# Nanobody mutations against an Hpt domain-containing protein

The target is an Hpt domain-containing protein from Celeribacter sp.: MINISSLKTLENEIGYEDFMEVATLFLSEMDEALEKLPQIKDAPAMGDTLHFLKGASLNLGLTEFSELCISGEHHAKLGQIDAIDSAKIAEVYTASRHCLTDYLSGIGNTD

The starting nanobody, numbered sequentially like the target, is: EVQLVESGGGLVQAGGSLRLSCVASGIISSSSIMAWYRQPPGNERDWVATIVGGRTRSADSVKGRFTVSRDNAKNTLYLQMNSLEPEDTATYYCWDMIDRIWGQGTLVTVSS

The predicted pose of the binder on its target:
């Protein structure tokens, strides 16, 4: 569910304290995007939103979720908005988000 | 293909200001997550600031002195640097975190 190597890479680039704040920004923006996702009826807008979610999730190591975003972006690019299961995307995001926040709490505790 | 080009670097006295620009040549996602990094001479790249949507976060070493902004209509990311110190001397890079593309860098030299 989470690629720890990707998270470590970002942490090493930014530093622990700043990494935690940046990860919070990513999650906040992703949360907002997920709230809007079921309401998007325009295929280009859906594609842009899923492109953002894909990139943000890859930076945070959310590989399973990113695969859903990649698939959804592909469908949106073809105008196949009905093929995009936004409920499933939100479900996997919620699980991935929980796993990530648990991991982030753990690295704070090892200080 | 997207290319990022930084500009605005140069020689400045301590206490001075510079504004760096990062212009994307090509079509980028309107949802891009962008960052500024810097590489001091002989050292590794350090994170400076990130913009995610409409929100920003900056490294403690530059907080209050550097401001990140973006003009989506011009595909341009800015770094306003105030109260510059000799320790800010570095090559500054913009980074597209979504498409994972680095700019070529612009040199900032702060003399005491």

All structures and binding outcomes here are computed predictions, not measurements.

## What do Ser31 to Asp and Ser58 to Gly do to the starting nanobody?

The pair is predicted to be tolerated, leaving binding about the same. In CDR1, Asp31 rests against the target's Phe52, where serine has no lasting contact. In CDR2, position 58 only grazes the target's Asp18 either way. The starting design remains the parent.

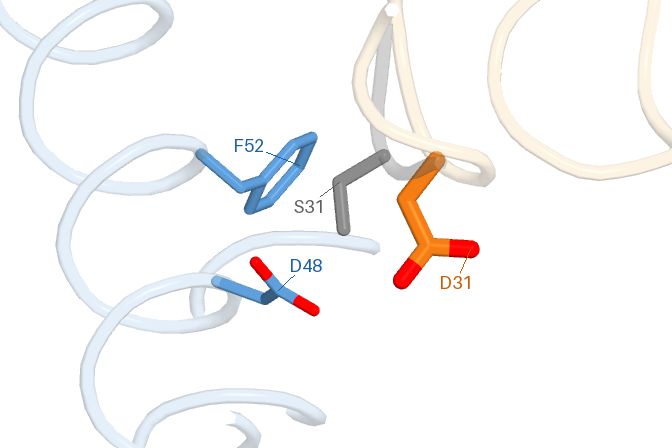
Ser31 to Asp near the target's Asp48 and Phe52, with the old side chain gray, the new one orange and target residues blue. These views use one predicted model apiece and draw its polar contacts as dashes; the description keeps to bonds found in a majority of the models.

## How does Thr50 to Gln fare?

Predicted binding weakens sharply. The nanobody's Thr50, in CDR2, lightly touches the target's Val22, while the variant has no reliable bound pose. A longer polar side chain may fit poorly beside this nonpolar residue. The parent stays.

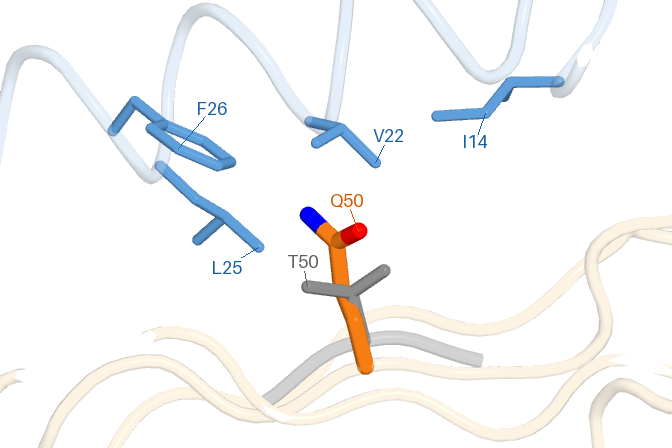
Thr50 to Gln, overlaid on the parent's pose, near the target's Ile14, Val22, Leu25 and Phe26.

## What comes of Ser31 to Gln and Val52 to Asp?

This step is predicted to be very damaging and is dropped. The nanobody's Val52, in CDR2, lies against the target's Leu25, Phe26 and Glu29, whereas Ser31 has no steady partner. The variant cannot be placed with confidence. An acid among hydrophobic groups and beside a glutamate is the likelier problem, though neither mutation is tested alone.

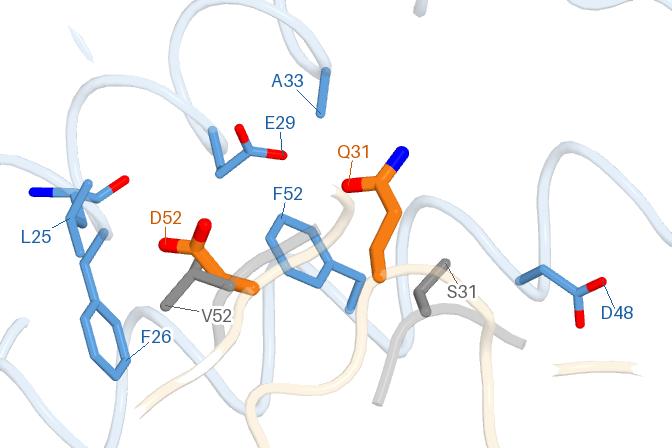
Val52 to Asp and Ser31 to Gln, overlaid on the parent's pose, near the target's Leu25, Phe26, Glu29, Asp48 and Phe52.

## What about Ser31 to Trp and Thr50 to Ser?

Together they are predicted to weaken binding greatly, so the parent is unchanged. Again no dependable pose emerges. Tryptophan may crowd CDR1, or serine may lack a useful methyl group near the target's Val22.

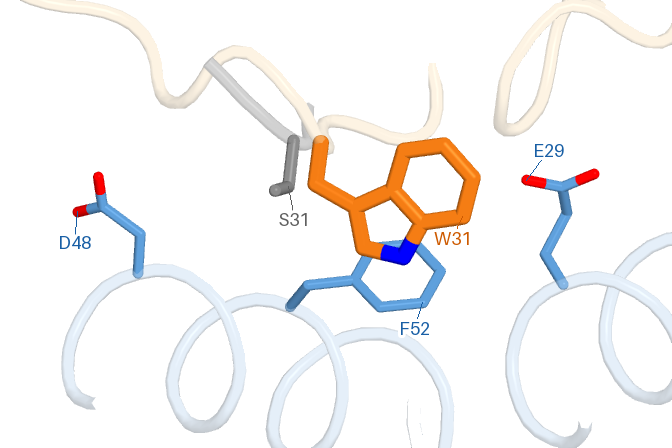
Ser31 to Trp, overlaid on the parent's pose, near the target's Glu29, Asp48 and Phe52.

## How do Ile33 to Leu and Ile98 to Thr affect binding?

They are predicted to be advantageous, and both enter the parent. In CDR1, Leu33 retains isoleucine's contacts with the target's Phe26 and Ala56 but trades Phe52 for Gly55, while the nanobody's Val52 picks up Phe52. In CDR3, Thr98 lies on the target's His51 and Gly55 as isoleucine does. A better hydrophobic fit is plausible, but either mutation could be responsible.

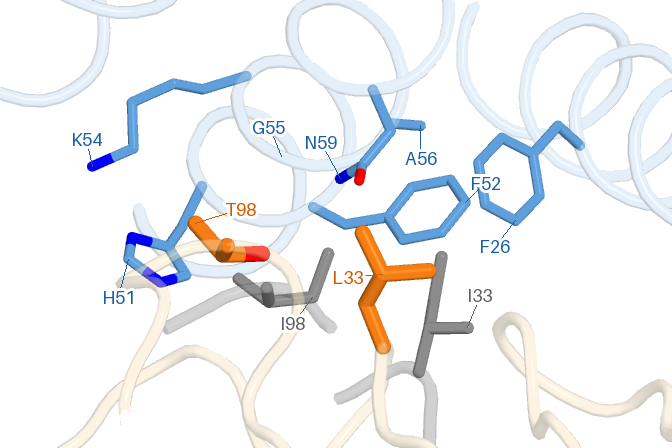
Ile33 to Leu and Ile98 to Thr near the target's Phe26, His51, Phe52, Gly55 and Ala56.

## What follows from Ser31 to Ile and Ser32 to Arg?

The prediction is stronger binding, and both mutations are carried forward. Where Ser32 only brushes the target's Phe52, Arg32 lies against it and forms a salt bridge with the target's Asp48. Arginine's long, positively tipped chain suits an aromatic ring beside an acid. It probably explains the gain, since Ile31, like serine, makes no steady contact, but the effects are not separated.

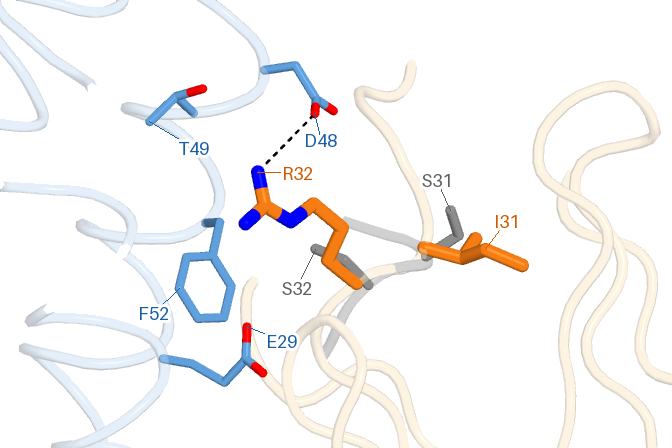
Ser32 to Arg and Ser31 to Ile near the target's Glu29, Asp48, Thr49 and Phe52.

## Where do Ser29 to Gln and Arg55 to Tyr lead?

The combination is predicted to be severely damaging and is set aside. In the parent, CDR1's Ser29 skims the target's Asp48 and His51, while CDR2's Arg55 lies along Leu25, Ser28 and Glu29 and forms salt bridges with Glu29 and Glu32. The variant has no trustworthy pose. A bulky ring may suit this acidic patch poorly, although Gln29 could also be at fault.

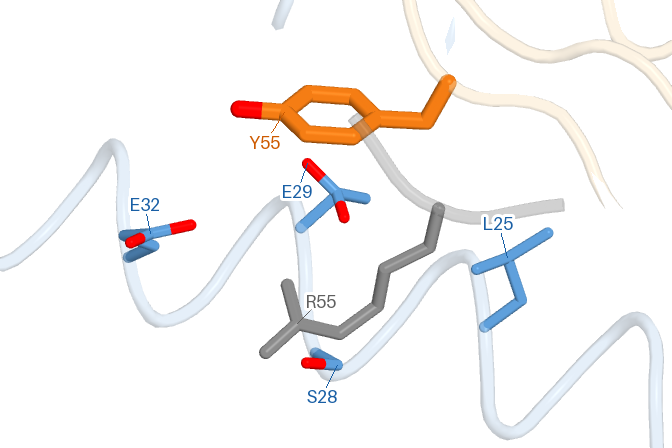
Arg55 to Tyr, overlaid on the parent's pose, near the target's Leu25, Ser28, Glu29 and Glu32.

## What is the effect of Gly53 to Ala and Arg57 to Asp?

These CDR2 mutations are predicted to weaken binding substantially, and neither is kept. Arg57 forms a salt bridge with the target's Asp18 and rests on Glu21 and Val22, whereas Asp57 faces Glu21 with a like charge, suggesting repulsion. Ala53 presses on the target's Glu29 and Phe52, which glycine hardly reaches. Hydrogen bonds also disappear, from the nanobody's Gly54 backbone to Glu29 and from its Tyr37 to Glu13.

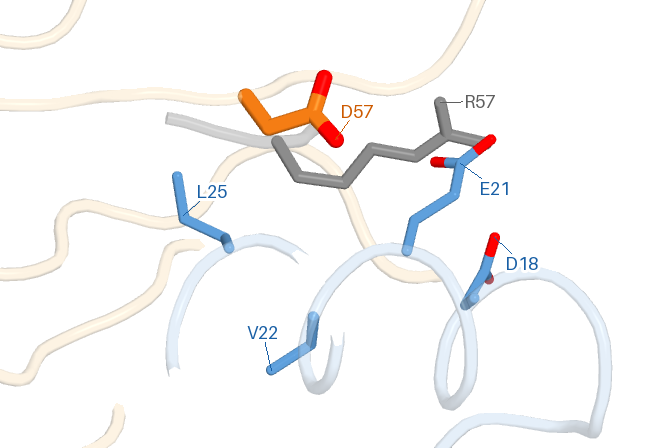
Arg57 to Asp near the target's Asp18, Glu21, Val22 and Leu25.

## How does the nanobody respond to Leu33 to Met and Gly53 to Glu?

A large loss of binding is predicted, so the parent stands. Met33 keeps leucine's partners, but Glu53 brings negative charge against the target's Glu29, making it the likelier cause. The nanobody loses Gly54's backbone hydrogen bond to Glu29 and the salt bridges from Arg32 to Asp48 and Arg57 to Asp18, though Arg32 now bonds to Asp48's backbone.

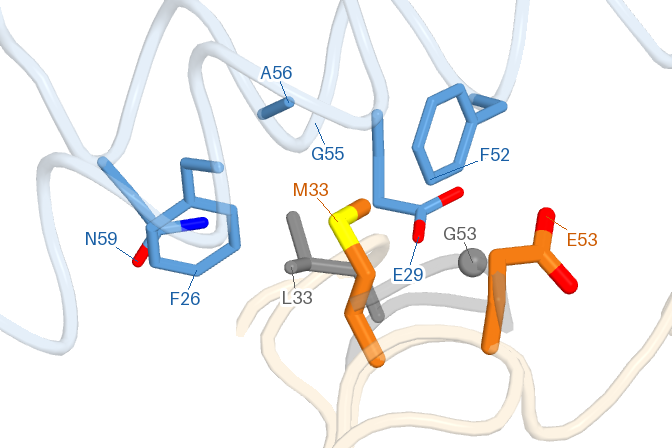
Leu33 to Met and Gly53 to Glu near the target's Phe26, Glu29, Phe52, Gly55 and Ala56.

## What happens with Arg55 to Leu and Met97 to Ile?

This step is predicted to be highly damaging and goes no further. Leu55 still touches the target's Leu25 and Glu29 but cannot form arginine's salt bridges. In CDR3, Ile97 keeps contact with the target's Asn59 but loses methionine's reach to Phe26 and its backbone hydrogen bond to Asn59. The nanobody's Arg32 salt bridge and Gly54 hydrogen bond also go. Either mutation may contribute.

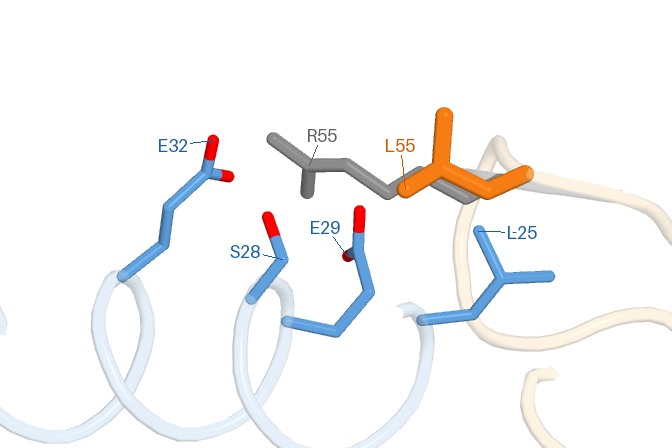
Arg55 to Leu near the target's Leu25, Ser28, Glu29 and Glu32.

## What does Thr50 to Val do?

It is predicted to strengthen binding and joins the parent. Valine swaps threonine's hydroxyl for a methyl and lightly touches the target's Leu25 as well as Val22. The nanobody's Asp60 gains a backbone hydrogen bond to Asp18, while its Arg57 leaves Val22. The contact changes are subtle, but a compact nonpolar residue seems to suit this spot, consistent with the glutamine and serine variants.

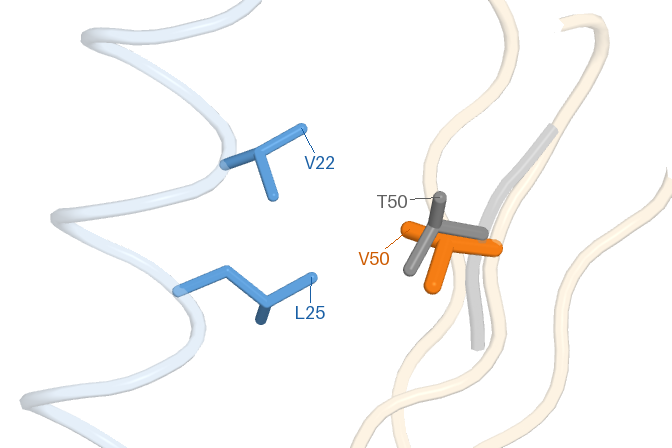
Thr50 to Val near the target's Val22 and Leu25.

## How do Thr98 to Arg and Arg100 to Ile turn out?

Predicted binding falls steeply, and both CDR3 mutations are discarded. Arg98 touches the target's His51 and Gly55 just as threonine does, and position 100 has no stable partner before or after. The framework's Tyr37 stops resting against the target's Glu13, but the contacts do little to explain so large a loss.

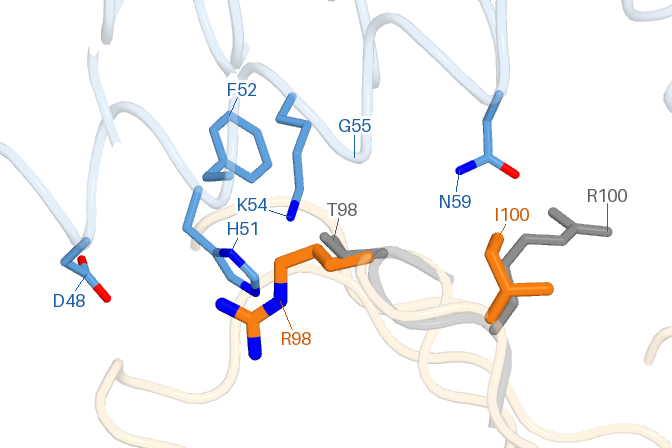
Thr98 to Arg and Arg100 to Ile near the target's His51, Phe52, Lys54 and Gly55.

## What changes with Arg55 to Lys and Asp99 to Ser?

The pair is predicted to be tolerated, with no clear gain, so the parent stays. Lys55 keeps the target's Leu25 contact and Glu29 salt bridge but loses the bonds to Ser28 and Glu32. Ser99 gives up aspartate's faint contact with the target's His51 and Lys54. Elsewhere, the nanobody's Arg100 gains a salt bridge with Glu13 while its Asp60 nears the like-charged Glu21, so gains and losses may cancel.

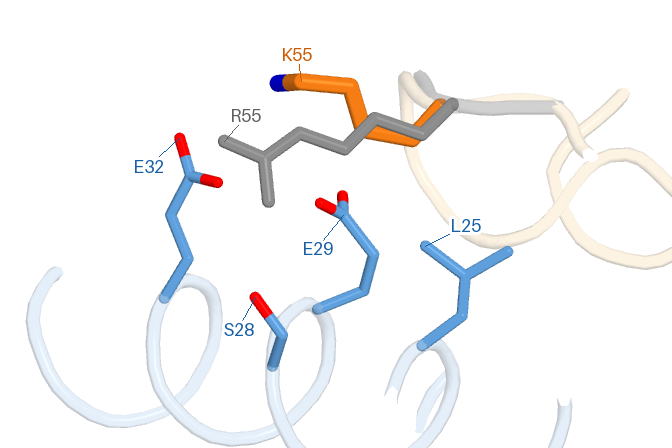
Arg55 to Lys near the target's Leu25, Ser28, Glu29 and Glu32.

## What results from Thr56 to Gly and Asp99 to Glu?

Binding is predicted to stay about level, and neither is adopted. In CDR2, Gly56 loses threonine's slight contact with the target's Leu25. The longer Glu99 rests on the target's His51 and hydrogen-bonds to it, with no evident net benefit.

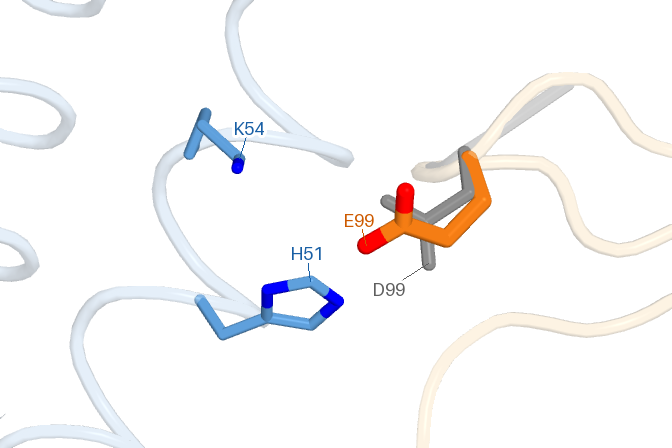
Asp99 to Glu near the target's His51 and Lys54.

## How does Leu33 to Tyr play out?

The mutation is predicted to be strongly damaging, so leucine stays. Tyr33 keeps the target's Phe26, Phe52 and Ala56 but exchanges Gly55 for Glu29. The nanobody's Ser30 and Arg32 lose their hydrogen bonds and salt bridge to Asp48, suggesting that the larger ring displaces CDR1.

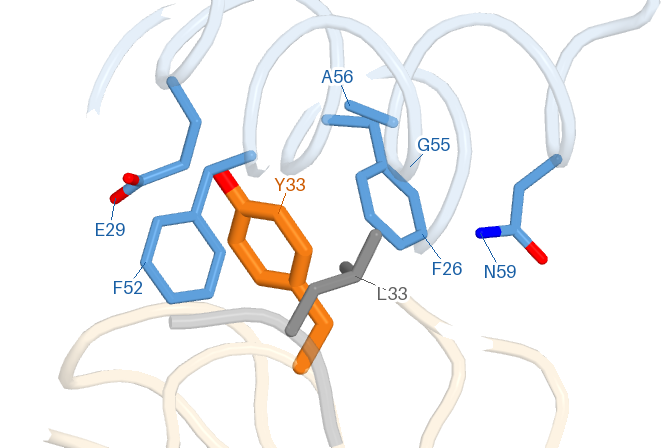
Leu33 to Tyr near the target's Phe26, Glu29, Phe52, Gly55 and Ala56.

## What does Arg55 to Ser do?

Serine is predicted to be tolerated, with little change, and the parent keeps arginine. Ser55 still touches the target's Leu25 and Glu29 and hydrogen-bonds to Glu29, but the salt bridges and the bond to Ser28 are gone. Positive charge therefore appears dispensable here, so its loss alone is unlikely to explain the tyrosine and leucine variants.

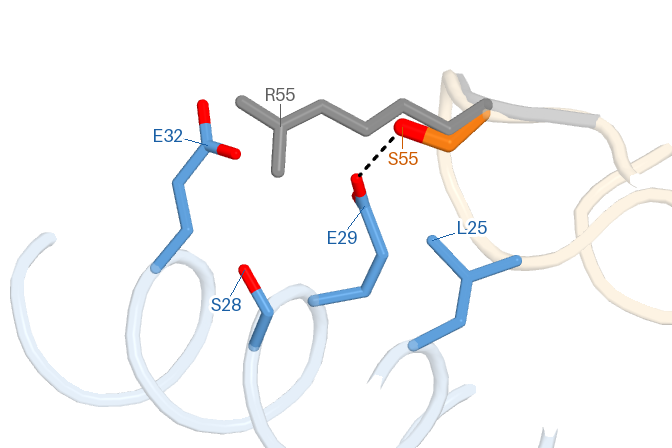
Arg55 to Ser near the target's Leu25, Ser28, Glu29 and Glu32.

## What does this target want from a binder?

The best design overall carries Ser31 to Ile, Ser32 to Arg, Ile33 to Leu, Thr50 to Val and Ile98 to Thr. It has a confidently modelled interface and is predicted to bind far better than the start.

Its sequence is: EVQLVESGGGLVQAGGSLRLSCVASGIISSIRLMAWYRQPPGNERDWVAVIVGGRTRSADSVKGRFTVSRDNAKNTLYLQMNSLEPEDTATYYCWDMTDRIWGQGTLVTVSS

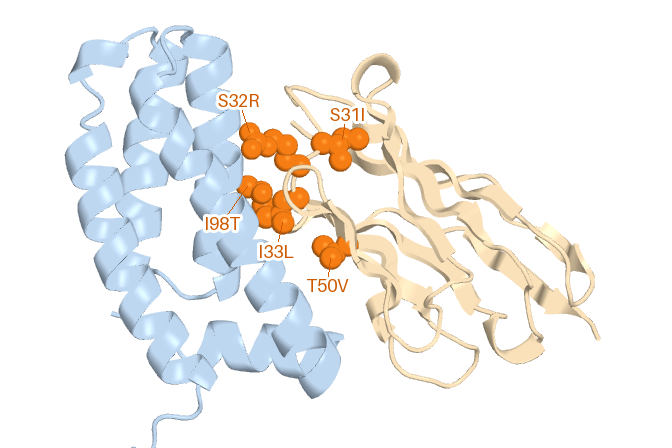
The whole final complex, with the target pale blue, the nanobody pale orange and side chains that differ from the start as orange spheres.

The predictions favor nonpolar side chains of moderate size over the target's helical patch of Val22, Leu25, Phe26, Phe52 and Ala56, supplied by the nanobody's Leu33, Val50, Val52 and Met97. Its Trp47 covers the target's Ile14 and Val22, and its Thr98 sits on His51 and Gly55.

Around this patch, they favor positive or hydrogen-bonding partners for the target's acids: Ser30 and Arg32 for Asp48, Tyr37 for Glu13, Arg57 for Glu21, and the Gly54 backbone for Glu29. Nanobody position 55 accepts arginine, lysine or serine, and positions 56, 58 and 99 appear forgiving.

The clearest things to avoid are tyrosine at nanobody position 33 and glutamine at 50. On the weaker evidence of paired mutations, the predictions also disfavor acids at 52, 53 or 57, any enlargement of Gly53, and leucine or tyrosine at 55.